The target is large ribosomal subunit protein bL12, a component of the bacterial ribosome's stalk. Its binding site spans a helical stretch, a short loop and a neighboring strand.

Target sequence: MSNIESIVEKLSSLTLLQAAELSKRLEEEWGVSAAAPVAVVASAAGESAAAVAEKTEFEVFLEGFDAKKKISVIKEVRAITELGLKEAKDFVESAPKSLKTGVSKDEAEELKKKLEAAGATIILR

Starting nanobody: QVQLVESGGGLVQAGGSLRLSCAASGRTFSIKAMGWFRQAPGKEREIVGAIHWKFGITYYADSVRGRVTISRDYAQNTVYLQMNSLKPEDTAVYYCAAARSARYLGRAEPSYYDYWGQGTQVTVSS

In silico complex, binder last:
């Protein structure tokens, strides 16, 4: 019996919540992140590339929101930022305000789609 | 574990400016928010401001609003506190703090922060 099959059997007994916690623990133990730590080593080259490359970083700017959908916008901001309710409400009510800078085109468009579906007005700039 | 090291403190004349830095090391992927606190002699530690690590959303205490700016260099795991128009009342030990949750970003209670630096002294002379 291979070690891999034994591991699969044990993993199969986990609930969805337990699997999510395991994944979080592994990310912490392995030192991995959404942004690879080694990418910092290329910061000088990355800085130069950013200076000469066409626009690859965007600002996701919250211009405003539909007043009828304010609660929906707050819920979406909570989901994407993991802020508490009060903190997300304070952010949304402080519009117009920047949500995030230095994001890729794909991430910026995803954020815009989610927030506009909730009732926000988003400017990518 | 996460380790935080502050730098940039010192003596400055009233009306001057000072920039503090806080470098994070260790398991920095767990950091979701960072904050600056200060403690003057004989007073309780108070929040100066906080920043959402991933999104850069900031909150400032009313006592310093308009005079300070918190920024971060996400790639360098460093947060900065730029202080302008400094007053003698700003004299304190300034602490960098980090939290594993952004749920309480900007709240004043130190207990919401999981990691702390050793502090850097800022003295504003009149």

Numbering runs sequentially along each chain, without an antibody scheme. All structures and outcomes here are model predictions, and none comes from an experiment.

Initially, the binder's His52, Phe55 and Ile57 in CDR2 lie against target residues including Thr81, Leu83, Phe91 and Leu99. From CDR3, Arg103 makes a backbone hydrogen bond with the target's Gly84, Leu105 rests on Leu83, and Arg107 pairs with Glu87. Each mutant is built from and compared with the reference, the best design so far.

## K54R and G56D

Is the K54R/G56D mutant a gain or a loss for binding? Seemingly a gain, by prediction. In CDR2, Arg54 still sits near the target's like-charged Lys100 but adds a salt bridge to its Glu107. Gly56 had no steady contact, whereas Asp56 hydrogen-bonds to the target strand at Leu99 and Thr101 and lies against Lys100. The pose shifts, and binder Tyr59 loses a hydrogen bond. The new polar contacts probably outweigh that loss, though credit cannot be divided between the mutations. Both enter the reference.

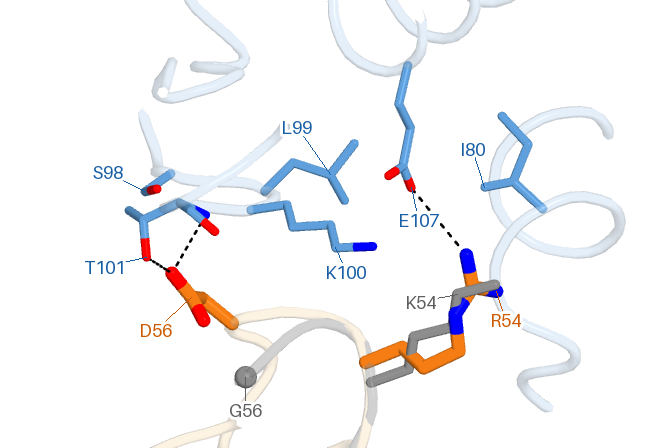
K54R and G56D near target Leu99, Lys100, Thr101 and Glu107, with old side chains gray, new ones orange and target residues blue. Dashes in these pictures mark polar contacts in a single prediction; the description keeps to bonds found in a majority of the models.

## Y104H

Is this a worse binder after Y104H? No, it is predicted to bind about the same. Either ring at this CDR3 position only grazes the target's Glu87, so little seems to depend on it. The reference keeps tyrosine.

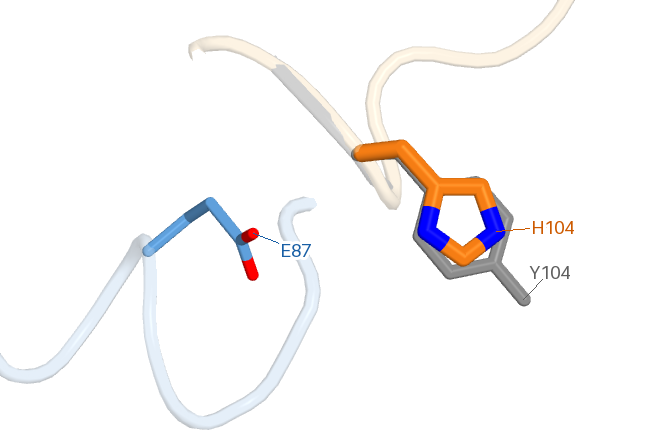
Y104H beside target Glu87, with the reference laid onto the new pose.

## I57L

Does I57L weaken binding? Yes, the model predicts so. Leucine touches the same target residues as isoleucine, Thr81, Leu83 and Phe91, but binder His52 stops packing against Thr81. Isoleucine's branching near the backbone may fit this largely hydrophobic patch better.

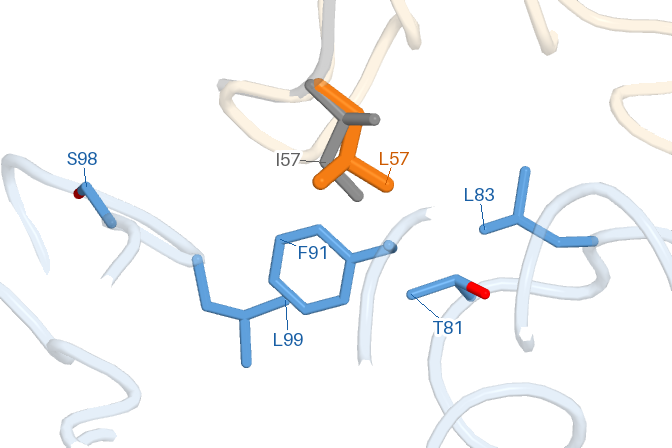
I57L against target Thr81, Leu83 and Phe91, with the reference laid onto the new pose.

## R107Y

Is R107Y a help, a hindrance or neither? A predicted hindrance. Tyrosine leans on the target's Glu87 but cannot replace arginine's salt bridge, and that lost charge pairing is the likely cost.

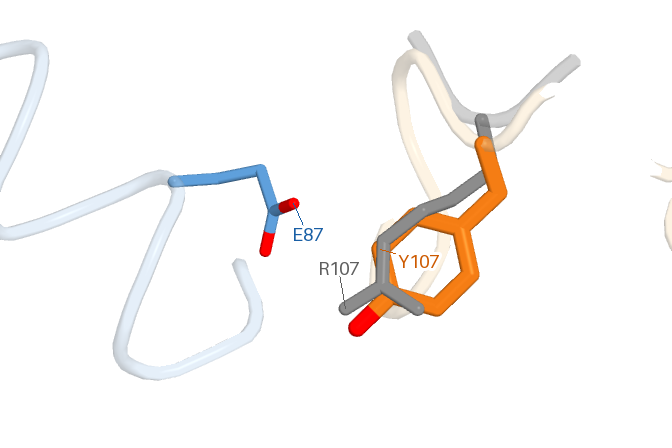
R107Y beside target Glu87.

## A102G and R107L

Do A102G and R107L together improve, impair or maintain binding? They likely impair it, as modelled. Gly102 loses most of alanine's faint contacts with the target loop. Leu107 touches Leu83 and Glu87 and hydrogen-bonds to the latter through its backbone, but the salt bridge is gone. New packing by binder Lys32 and Tyr104 apparently fails to compensate. This fits a need for charge at 107, although A102G may contribute.

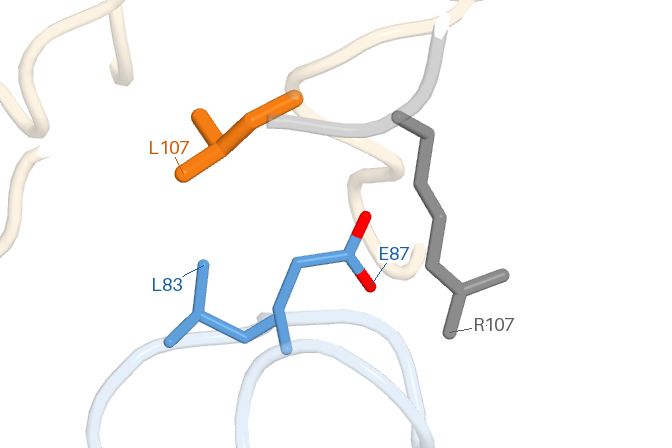
R107L near target Leu83 and Glu87, with the reference laid onto the new pose.

## I57P and R107K

Is the I57P/R107K mutant a gain or a loss? A large predicted loss. Lys107 preserves the salt bridge to the target's Glu87, while Pro57 keeps Leu83 and Phe91 but loses Thr81. Next door, binder Asp56 trades a hydrogen bond to Thr101 for one to Ser98. Proline may distort CDR2, but neither mutation is tested alone.

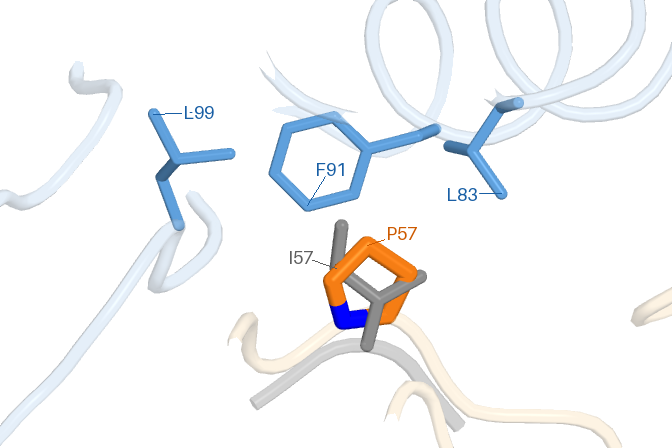
I57P near target Leu83, Phe91 and Leu99, with the reference laid onto the new pose.

## I57Q and Y104H

Does the binder fare worse with I57Q and Y104H? Yes, its predicted binding is far worse, and the model cannot place it reliably. Y104H alone made little difference, which points to Gln57. A polar amide probably suits the target's Leu83 and Phe91 poorly.

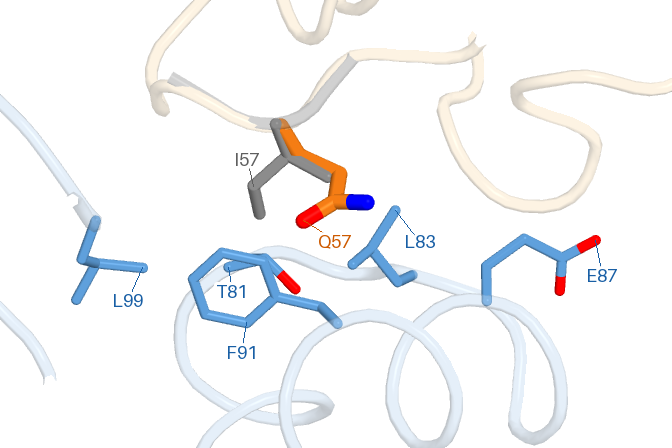
I57Q laid onto the reference pose, near target Thr81, Leu83 and Phe91.

## H52Y and R103L

Do H52Y and R103L weaken binding? Yes, severely, by prediction, and no trustworthy pose emerges. In the reference, His52 hydrogen-bonds to the backbone of the target's Thr81, and Arg103 to that of Gly84. Tyrosine may be too bulky, or leucine may unsettle CDR3, and the pair leaves this unresolved.

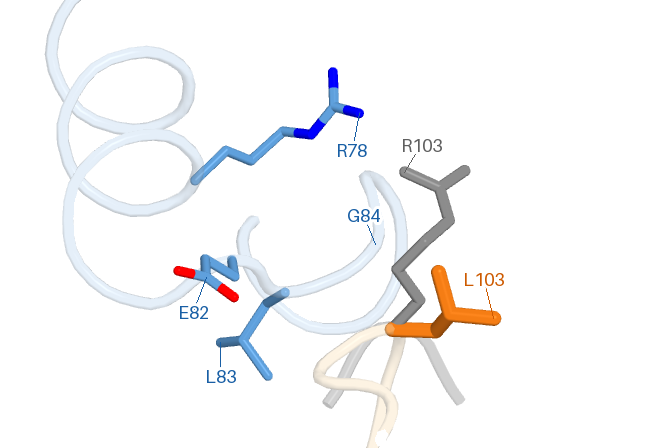
R103L laid onto the reference pose, near target Arg78 and Gly84.

## F55H and R103H

What is the verdict on F55H with R103H? A major hindrance to modelled binding, with the placement left uncertain. Phe55 had nestled among the target's Ile80, Thr81, Leu99, Lys100 and Leu111, where a more polar ring plausibly fits badly. Replacing Arg103, which lay along the target loop, could also matter.

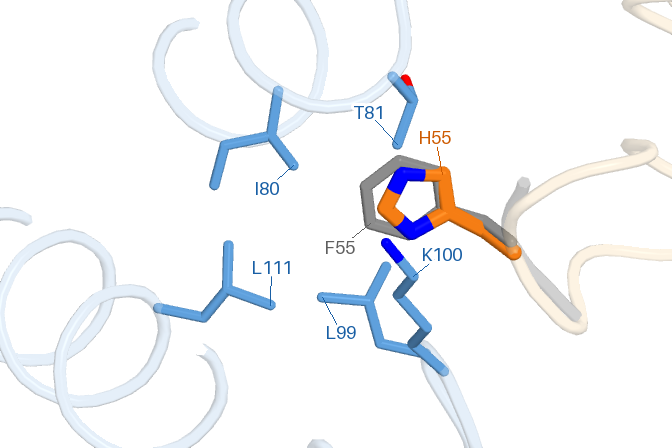
F55H among target Ile80, Thr81, Leu99, Lys100 and Leu111.

## M34Y and L105M

Should M34Y with L105M improve, impair or maintain binding? It likely improves it, the model says. Position 34 in CDR1 makes no steady target contact with either residue. Met105 rests on the target's Leu83 as leucine did, and binder Phe55 loses touch with Leu111. These contacts do not explain the gain. Both mutations join the reference.

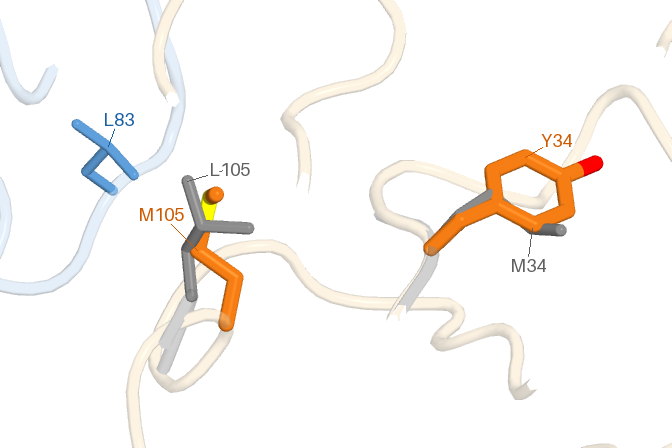
L105M and M34Y with target Leu83, the earlier binder laid onto the new pose.

## R27H

Is the R27H mutant a gain or a loss? Seemingly neither, as the prediction is a wash. This CDR1 position has no lasting hold on the target before or after, and the reference keeps arginine.

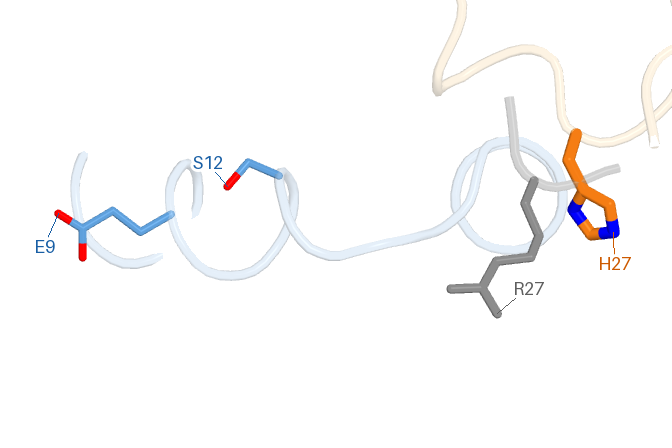
R27H shown with target Glu9 and Ser12.

## G106S

Is this a worse binder after G106S? No, it is predicted to bind far better. Gly106 in CDR3 had no steady contact, but serine packs against the target's Glu87 and hydrogen-bonds to it through both backbone and side chain. Binder Tyr59 regains its bond to the Glu87 backbone, and Ile57 reaches Leu99. A small hydroxyl appears well matched to this carboxylate and may steady the surrounding interface. The mutant becomes the reference.

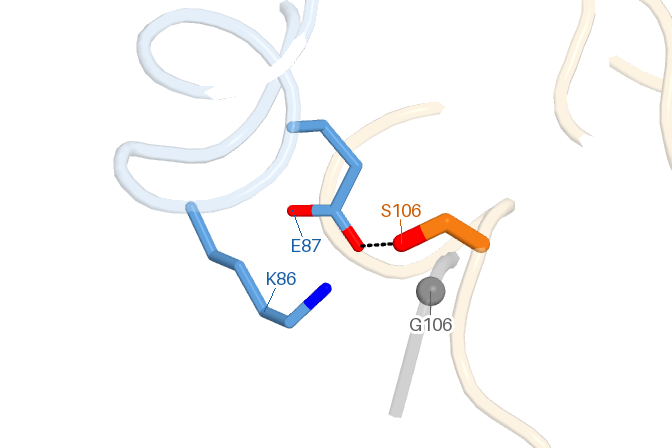
G106S beside target Lys86 and Glu87.

## F55L and D56P

Do F55L and D56P weaken binding? Yes, in the model they do. Leu55 loses the target's Ile80 and Leu99. Pro56 still touches the strand but, lacking a backbone NH and a carboxylate, makes none of aspartate's hydrogen bonds. Binder His52 also lets go of Thr81 and Leu83. These CDR2 losses probably outweigh a new bond from Ser106 to the target's Lys86.

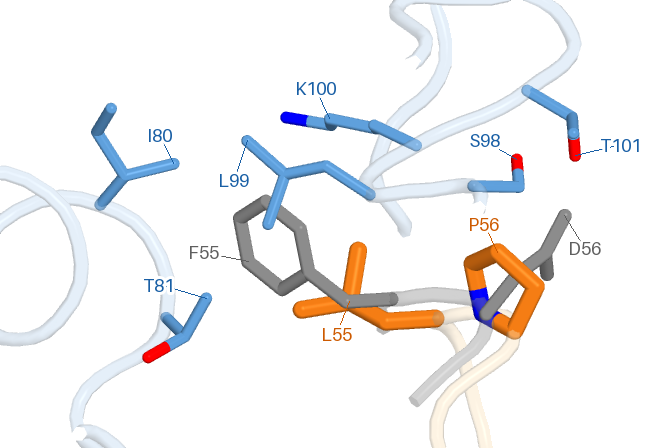
F55L and D56P near target Ile80, Leu99, Lys100 and Thr101.

## R103P and R107K

Do R103P and R107K help, hinder or do neither? They greatly hinder predicted binding. Pro103 keeps the backbone bond to the target's Gly84 and removes a like charge near Arg78. Lys107, however, loses arginine's hold on Lys86 and Glu87. Lysine made the salt bridge in an earlier mutant, so proline may be reshaping CDR3 here, though the blame cannot be assigned.

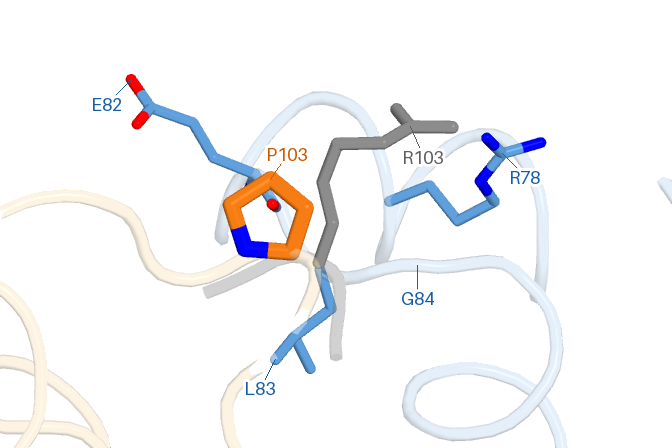
R103P near target Arg78, Glu82, Leu83 and Gly84.

## M105K

Will M105K improve, impair or maintain binding? It is expected to impair it badly, and the model finds no convincing pose. Leucine and methionine both cover the target's Leu83, whereas lysine would presumably force a charge against that nonpolar surface.

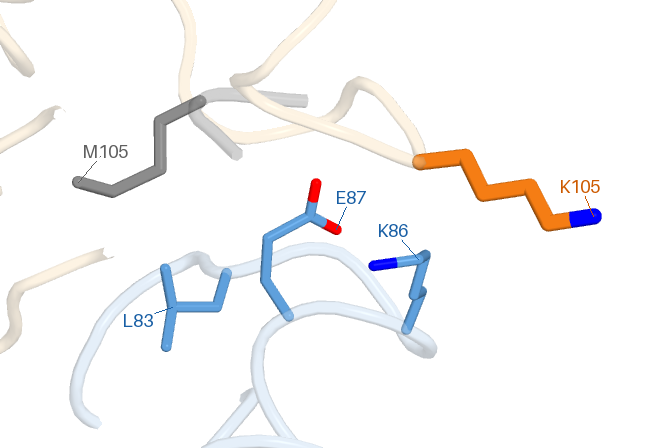
M105K laid onto the reference pose, near target Leu83, Lys86 and Glu87.

## W53L and A102L

Is the W53L/A102L mutant a gain or a loss? A heavy predicted loss, without a dependable pose. Trp53 has no steady target contact but may support CDR2. Ala102 skims the target loop, where leucine might be crowded. Either could be responsible.

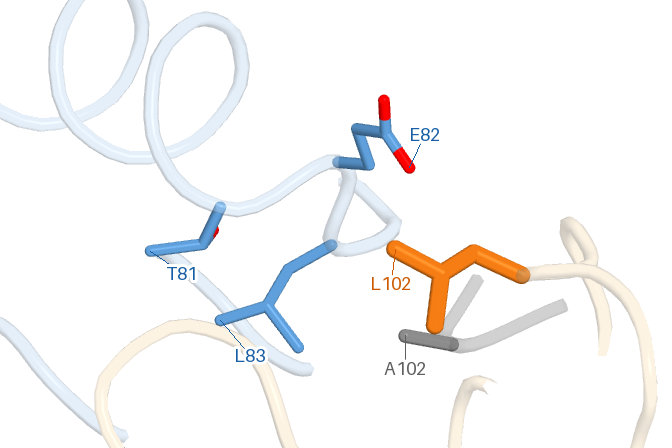
A102L laid onto the reference pose, near target Thr81, Glu82 and Leu83.

## What the target wants

The best design carries M34Y, K54R, G56D, L105M and G106S. It has a confidently modelled interface and is predicted to bind far better than the start.

Final sequence: QVQLVESGGGLVQAGGSLRLSCAASGRTFSIKAYGWFRQAPGKEREIVGAIHWRFDITYYADSVRGRVTISRDYAQNTVYLQMNSLKPEDTAVYYCAAARSARYMSRAEPSYYDYWGQGTQVTVSS

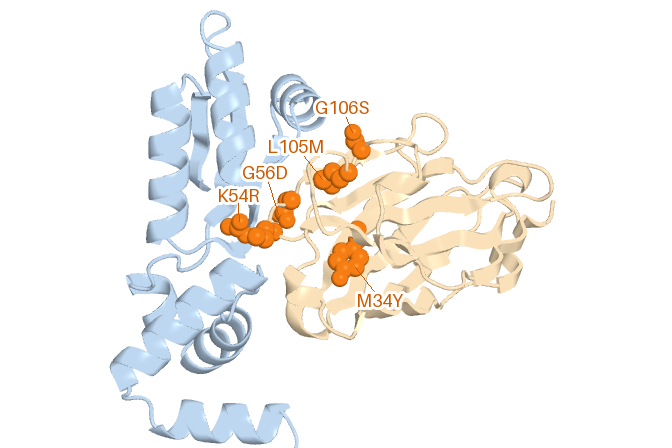
The final complex, with the target pale blue, the binder pale orange and mutated side chains as orange spheres.

The predictions favor hydrophobic binder residues over the target's nonpolar patch: Phe55 against Ile80 and Leu99, Ile57 against Leu83 and Phe91, and methionine or leucine at 105 over Leu83. Around it they favor hydrogen bonds, from binder His52 to Thr81, Asp56 to the Leu99–Thr101 strand and Arg103 to Gly84. The target's Glu87 is best met by a small hydroxyl at 106 and arginine at 107, supported by Tyr59.

They disfavor polar or charged side chains on the nonpolar patch, even a leucine swap at 57, and losing the charge at 107. Every mutant with proline at 56, 57 or 103, or any replacement of Arg103, also fares worse, though always alongside a second mutation. Binder positions 27 and 104 accept histidine with little predicted effect.